# Mutations at the interface of a minibinder and a DUF306 protein

The starting design is a 94-residue minibinder that rests two helices and their connecting loop against the strands and loops of its target, a DUF306 domain-containing protein from Flavobacteriaceae. All structures and outcomes here are computed predictions, not laboratory measurements.

Target sequence: MKTMKKYILIFSIFFTLVKCSNSNSQVLDDITQFNWRLVSIELENETVTVSEGSYVNDSSYTLKFLENSTFSLDTSINATLGKYTINDNLLEFTDYQELSEAGTDDPEQLRINEILLQQLEKATKFHTEHNNLILLSNGYTFNFKKIDL

Starting design: DAVEDLKKNASKALAQLQKFAKGNEFDDDAIIHAARNLKKHYQRQILYMKMYIEDDDEDGDDEADEAFEEMIDFLEKVREQFDELIDDLEKKKQ

Structure prediction before any mutation:
């Protein structure tokens, strides 16, 4: 059996999915198969970088896209559940359910948590690149890094 | 203060996840994921309070230490209730 036939079939299926969906199926697989840890938030005049000390456990500042269009967002001390939809590079978050509103006295975490809870729900577009997920929301750019479960 | 806020928010989070588990708004996997994350946060708060009590070398405020011990016991019970919720949800998947 010729190896070339095997590659041609695989490439044909792969290229068809990429062309029709503009790589949507691979992007969706990447998004839902990993946890995404917030690294930085870019604002108009500033970049806020999450310091290593703010990752107080392995779930700190993680975003996960779960089954049935559900997302989970963990901050430094709180968690949120909600719904999402993805169509091409468009992203919509809805039904934000904040499970806890516990406070922290860390100024960095207070600021990051406030921006996350106020502005991430307004995200409209996303982009993935290797190990990065970038969410765009009304002049805010949220940079996430892929992490293992 | 921060201790009292944590107690209120932990109670709220538990009640919300229990409510979601009885409804159909969120899948059981999402509820389990959130519960596990919150358990980790509460464990860290428990450890922080235990370290505070141990570091109080001077005869600290006995009322403050007792408040932390009460909060530790409370959060440990909340974590147990999260474990029960997770176990119940995981049995449904099987």
């Amino acid at each position: 059996m010729k190896t070339m036939k095997k590659y041609i079939l695989i490439f044909s299926i792969f290229f068809t999915l990429v062309k029709c969906s503009n790589s949507n199926s691979q992007v969706l697989d990447d998004i839902t198969q990993f946890n995404w840890r917030l690294v930085s938030i870019e604002l108009e005049n500033e970049t806020v970088t999450v310091s290593e000390g703010s990752y107080v456990n392995d779930s700190s500042y993680t975003l996960k896209f779960l089954e049935n269009s559900t997302f989970s967002l963990d901050t430094s001390i709180n968690a949120t559940l909600g719904k999402y939809t993805i169509n091409d590079n468009l992203l919509e978050f809805t039904d934000y359910q904040e499970l806890s509103e516990a406070g922290t006295d860390d100024p960095e975490q207070l600021r990051i948590n406030e921006i996350l809870l106020q502005q991430l729900e307004k995200a409209t577009k996303f982009h993935t690149e290797h190990n990065n997920l970038i969410l765009l929301s009304n002049g805010y750019t949220f940079n996430f890094k892929k992490i293992d479960l | 203060d921060a201790v009292e806020d944590l107690k209120k928010n932990a109670s709220k989070a538990l009640a919300q996840l229990q409510k979601f588990a009885k409804g159909n708004e969120f899948d059981d996997d999402a509820i389990i994921h959130a519960a596990r994350n919150l358990k980790k946060h509460y464990q860290r708060q428990i450890l922080y309070m235990k370290m505070y009590i141990e570091d109080d070398d001077e005869d600290g405020d006995d009322e403050a230490d007792e408040a932390f011990e009460e909060m530790i016991d409370f959060l440990e019970k909340v974590r147990e209730q999260f474990d029960e919720l997770i176990d119940d949800l995981e049995k449904k998947k099987q």

The binder's first helix follows the target loop from Gln97 to Ala102, with binder residues Ala13, Gln16, Leu17 and Phe20 gathered around target Leu99. In the connecting loop, binder Phe26 lies across the target's strands near Leu81. The second helix faces a largely polar surface, where binder Asn37 and His41 meet target Asp74, and binder Lys40 forms a salt bridge with target Asp58. Each mutation is made on the current lead, the best design so far.

## 1. Asparagine 9 to tyrosine

Mutating asparagine 9 to tyrosine on the binder lowers predicted affinity relative to the starting design. Asn9, in the first helix, hydrogen-bonds to the backbone of target Glu101 and touches both Glu101 and Ala102. The mutant cannot be placed reliably, so its contacts are unknown, but a bulky ring probably cannot reproduce the small amide's backbone bond. The starting design remains the current lead.

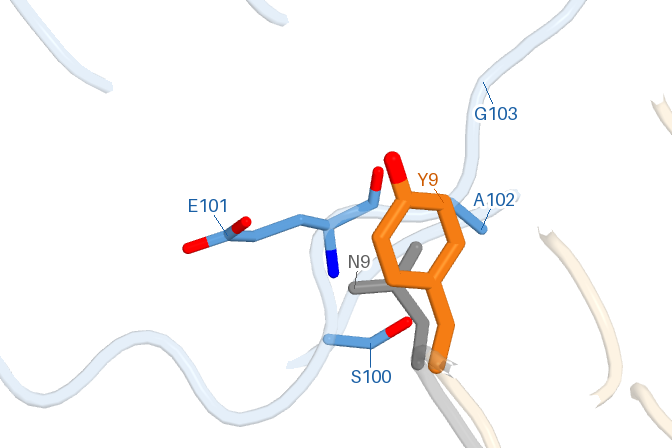
Asparagine 9 to tyrosine, with the old side chain in gray, the new one in orange and target Ser100 to Gly103 in blue. The close-ups each come from a single predicted structure, whose polar contacts are dashed; some don't hold up in repeat predictions, and the text doesn't count them.

## 2. Phenylalanine 26 to leucine

In the predictions, phenylalanine 26 to leucine appears to compromise binding severely. From the binder's loop, the Phe26 ring covers target Thr70, Leu81, Gly82, Lys83 and Gln97. No dependable complex emerges with leucine, which is also hydrophobic but may lack the broad, flat face needed to span this patch. The mutation is dropped.

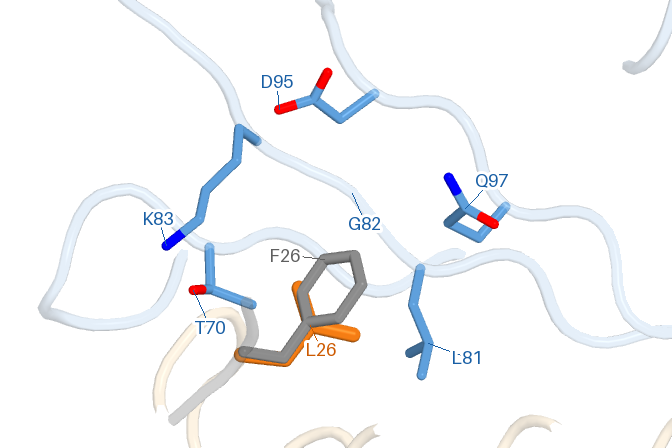
Phenylalanine 26 to leucine beside target Thr70, Leu81, Gly82, Lys83 and Gln97.

## 3. Glutamine 16 to phenylalanine

If the binder's glutamine 16 becomes phenylalanine, the complex is expected to form far less readily. Gln16, in the first helix, hydrogen-bonds to the backbone of target Glu98 and rests against Leu99. The mutant's placement is uncertain. Phenylalanine has no side-chain donor, which suggests that added hydrophobic surface cannot replace the polar contact here. Gln16 stays.

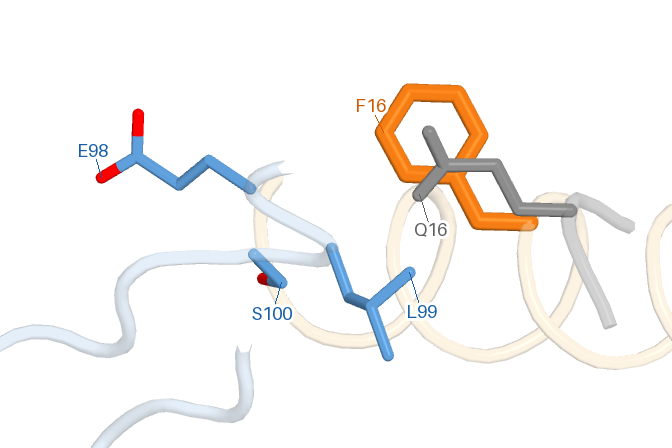
Glutamine 16 to phenylalanine near target Glu98, Leu99 and Ser100.

## 4. Aspartate 27 to proline

Mutating aspartate 27 to proline raises predicted affinity relative to the current lead. In the binder's loop, Asp27 touches and hydrogen-bonds to target Asn68. Proline gives up that bond and sits against target Thr70. Its ring restricts the backbone, so it may also steady the loop that presents Phe26. The gain comes even though binder Asp29 now lies near target Glu67, another negative charge. This design becomes the current lead, and Pro27 is carried forward.

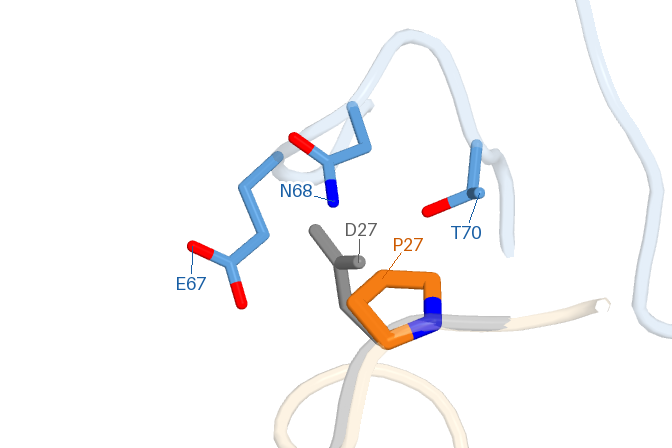
Aspartate 27 to proline with target Glu67, Asn68 and Thr70.

## 5. Leucine 17 to phenylalanine

As modelled, leucine 17 to phenylalanine appears to weaken binding greatly. Leu17 contacts target Leu99 as part of the hydrophobic cluster on the binder's first helix. With phenylalanine there is no trustworthy bound arrangement. Both side chains are nonpolar, so crowding by the larger, stiffer ring is a plausible cause. Leu17 is retained.

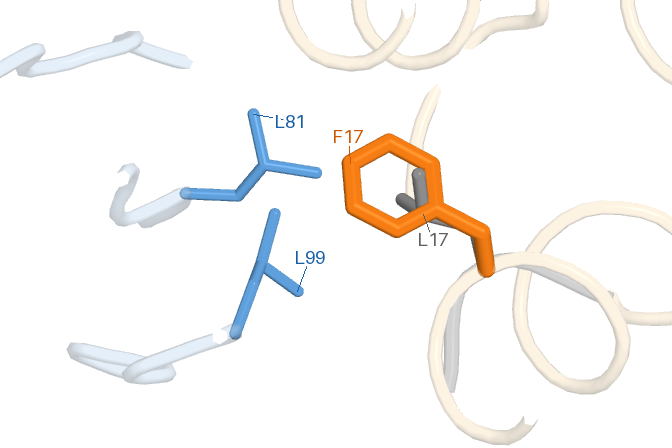
Leucine 17 to phenylalanine, overlaid on the earlier design's pose, with target Leu81 and Leu99.

## 6. Asparagine 37 to serine

If asparagine 37 is changed to serine, the complex is predicted to form less readily. Asn37, in the binder's second helix, lies against target Ser59 and Asp74. Serine trades this packing for a hydrogen bond to Asp74. Elsewhere, binder His33 gains contact with target Ser72, while binder Asn9 loses its bond to the backbone of target Glu101. The losses seem to outweigh the gains, and the current lead stands.

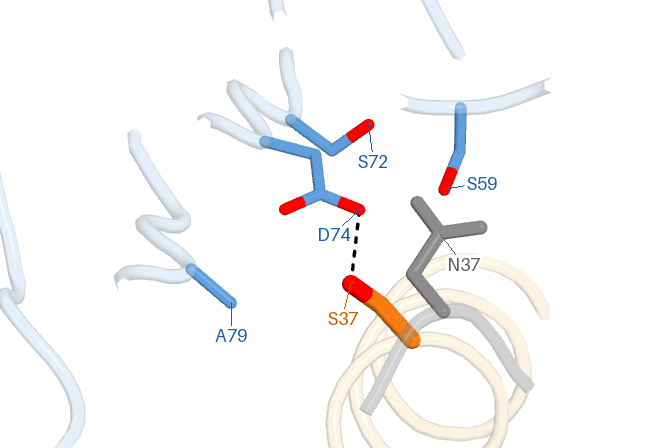
Asparagine 37 to serine among target Ser59, Ser72, Asp74 and Ala79.

## 7. Glutamate 25 to aspartate

With glutamate 25 mutated to aspartate, predicted affinity roughly matches that of the current lead. Either residue in the binder's loop hydrogen-bonds to target Lys83 through its own backbone. That probably explains why shortening the side chain, with its charge unchanged, matters little. The mutation is not carried forward.

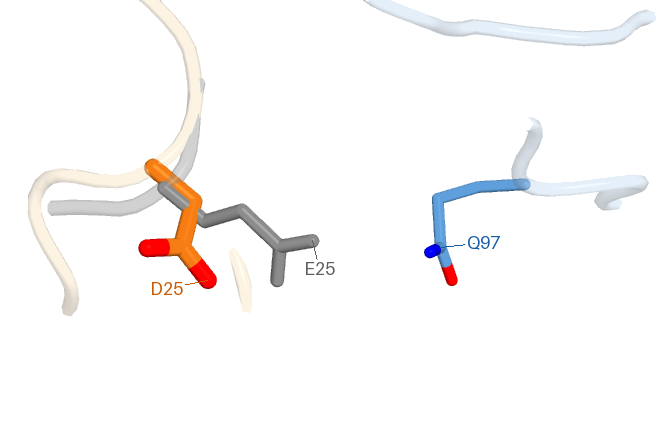
Glutamate 25 to aspartate, shown with target Gln97.

## 8. Phenylalanine 26 to histidine

By computation, phenylalanine 26 to histidine appears to impair binding sharply. Binder Phe26 still spans target Thr70, Leu81 to Lys83 and Gln97, whereas the mutant has no well-defined position on the target. Histidine keeps a flat ring, but a smaller and more polar one, so aromatic character alone seems insufficient. Phe26 is kept.

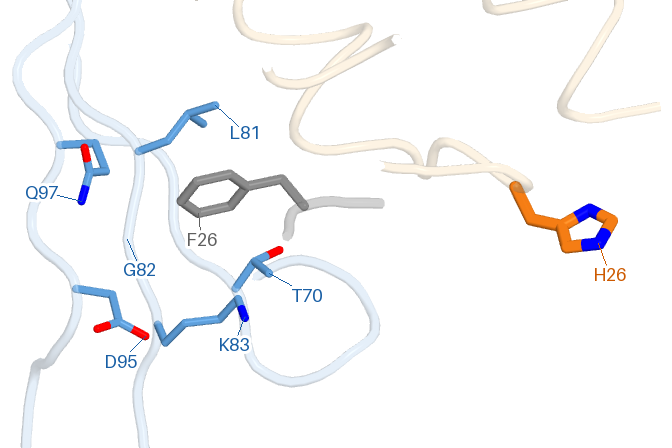
Phenylalanine 26 to histidine, overlaid on the earlier design's pose, with target Thr70, Leu81, Gly82, Lys83 and Gln97.

## 9. Leucine 38 to phenylalanine

If leucine 38 becomes phenylalanine, the complex is expected to form much less readily. In the current lead, Leu38 of the second helix touches target Ala79. The mutant's contacts cannot be read with confidence, but the ring may be too large for the space between helix and target. The mutation is discarded.

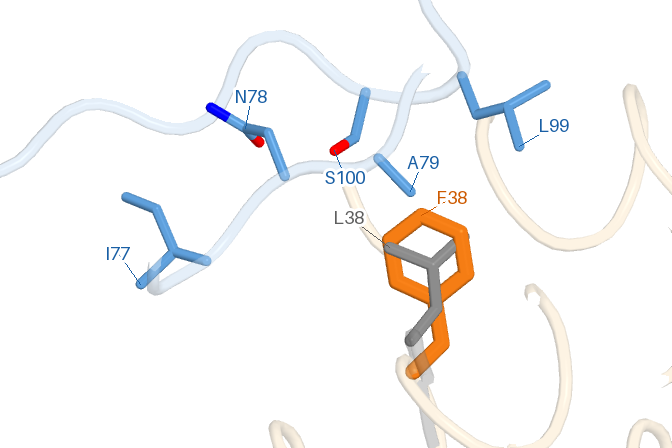
Leucine 38 to phenylalanine near target Ile77, Asn78, Ala79 and Leu99.

## 10. Phenylalanine 26 to tyrosine

Mutating phenylalanine 26 to tyrosine decreases predicted affinity relative to the current lead. The new ring still covers target Leu81, Gly82 and Lys83 and adds a hydrogen bond to Asp95, but it leaves Thr70 and Gln97. Binder Phe20 also loses contact with target Gln97 and Leu99. A six-membered ring appears to preserve more of the fit than leucine or histidine does, though accommodating the hydroxyl may disturb nearby packing. The current lead is unchanged.

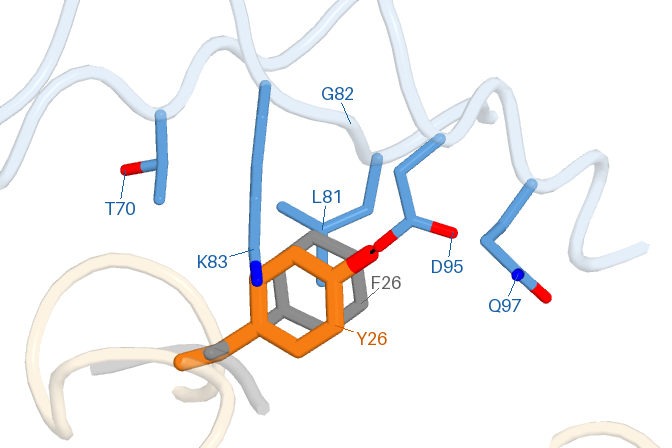
Phenylalanine 26 to tyrosine with target Thr70, Leu81, Gly82, Lys83, Asp95 and Gln97.

## 11. Alanine 13 to aspartate

In the predictions, alanine 13 to aspartate appears to undermine binding badly. Ala13, in the binder's first helix, is close enough to target Leu99 for their backbones to hydrogen-bond. The mutant yields no reliable complex, perhaps because it forces a larger, charged group into a tight space beside a hydrophobic residue. Ala13 stays.

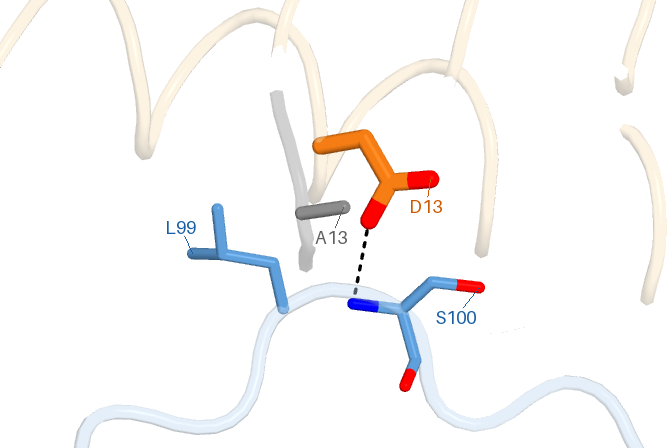
Alanine 13 to aspartate next to target Leu99 and Ser100.

## 12. Proline 27 to phenylalanine

If proline 27 is changed to phenylalanine, the complex is predicted to form far less readily. Binder Pro27 rests on target Thr70, and where phenylalanine would sit is unresolved. The mutation both frees the loop backbone and adds bulk, and either could be responsible. Pro27 is retained.

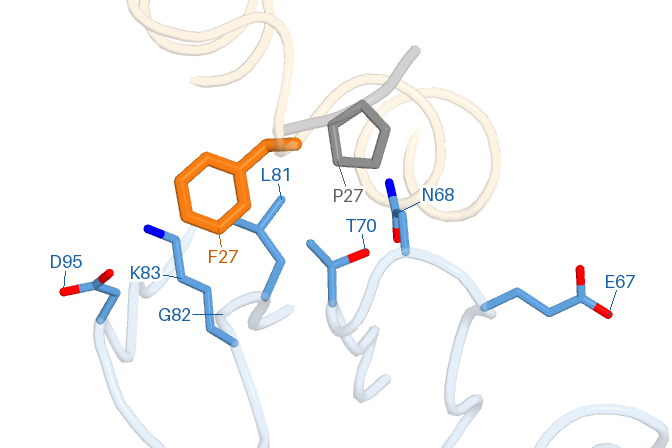
Proline 27 to phenylalanine with target residues including Glu67, Asn68, Thr70 and Lys83.

## 13. Proline 27 to glutamate

Mutating proline 27 to glutamate reduces predicted affinity relative to the current lead. Glutamate gives up target Thr70 and instead touches and hydrogen-bonds to target Asn68, as the original aspartate does. Both acidic residues trail proline, suggesting that this bond is worth less than proline's compact packing or rigidity. The mutation is set aside.

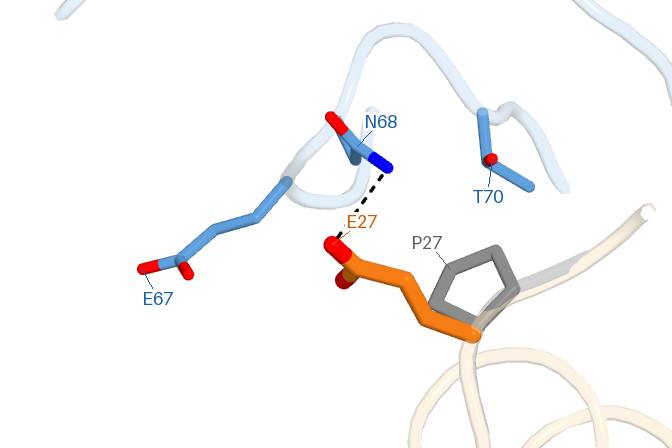
Proline 27 to glutamate beside target Glu67, Asn68 and Thr70.

## 14. Alanine 13 to leucine

As modelled, alanine 13 to leucine appears to compromise binding. Leucine contacts target Leu99, Ser100 and Glu101, but the backbone bond to Leu99 disappears and the binder shifts. Binder Tyr42 now touches and hydrogen-bonds to target Glu101. Meanwhile, binder Asn9 loses its bond to the Glu101 backbone, and binder Phe20 and Asn37 part from target Leu99 and Asp74, respectively. Together with the aspartate result, this implies that position 13 needs to be small. The current lead keeps alanine.

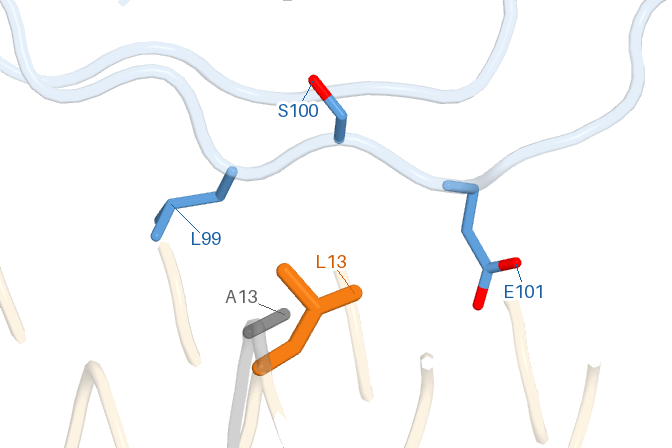
Alanine 13 to leucine alongside target Leu99, Ser100 and Glu101.

## 15. Histidine 41 to asparagine

If histidine 41 becomes asparagine, the complex is expected to form far more readily. His41, in the binder's second helix, hydrogen-bonds to target Asn57, Asp74 and the Ser76 backbone, and presses against Asp74, Ser76 and Ile77. Asparagine keeps the Asn57 bond and the Ile77 contact, releases Asp74 and Ser76, and bonds to the Ile77 backbone.

The first helix gains contacts too. Binder Leu6 meets target Ile77, while binder Asp5 and Gln16 hydrogen-bond to the backbones of target Gly103 and Leu99, respectively. The smaller amide may let both helices settle more closely onto the target's loops. This design becomes the current lead.

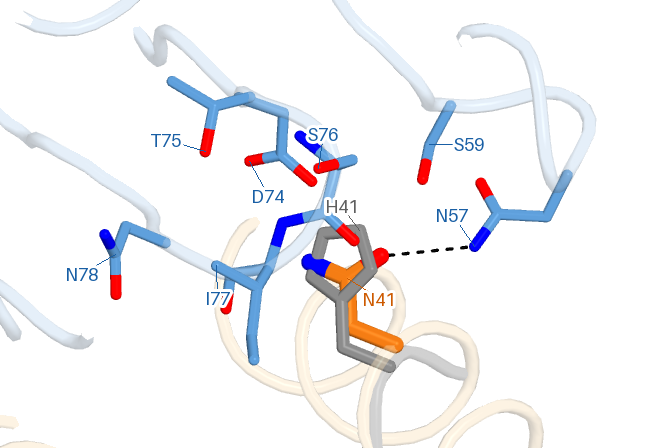
Histidine 41 to asparagine with target Asn57, Asp74, Ser76 and Ile77.

## The final design and what the target favors

The best design combines aspartate 27 to proline with histidine 41 to asparagine. It is predicted to bind far better than the start, and its interface is modelled with confidence.

Final sequence: DAVEDLKKNASKALAQLQKFAKGNEFPDDAIIHAARNLKKNYQRQILYMKMYIEDDDEDGDDEADEAFEEMIDFLEKVREQFDELIDDLEKKKQ

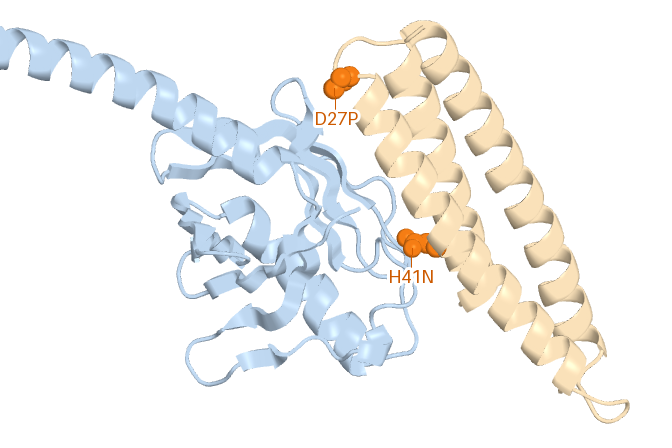
The final complex, with the target in pale blue, the binder in pale orange and the mutated side chains Pro27 and Asn41 as orange spheres.

The predictions favor closely fitted hydrophobic packing around target Leu99 and Leu81. On the binder, that means a small Ala13, leucines at 17 and 38, and phenylalanine at 26, with Phe20 touching both target leucines. A compact, rigid proline suits position 27, while position 25 acts through its backbone and accepts either acidic residue.

Around this core, the predictions favor amides at binder positions 9, 16, 37 and 41. Asn9, Gln16 and Asn41 bond to the backbone of the target's loops, and Asn37 bonds to target Asp74. The salt bridge from binder Lys40 to target Asp58 persists, though its contribution is untested.

The changes to avoid are large aromatic rings at binder positions 9, 16, 17, 27 and 38, bulk or charge at 13, and smaller or more polar replacements for Phe26. As Ser37, Tyr26 and Glu27 suggest, a hydrogen bond gained at the expense of existing packing tends to lower predicted affinity for this target.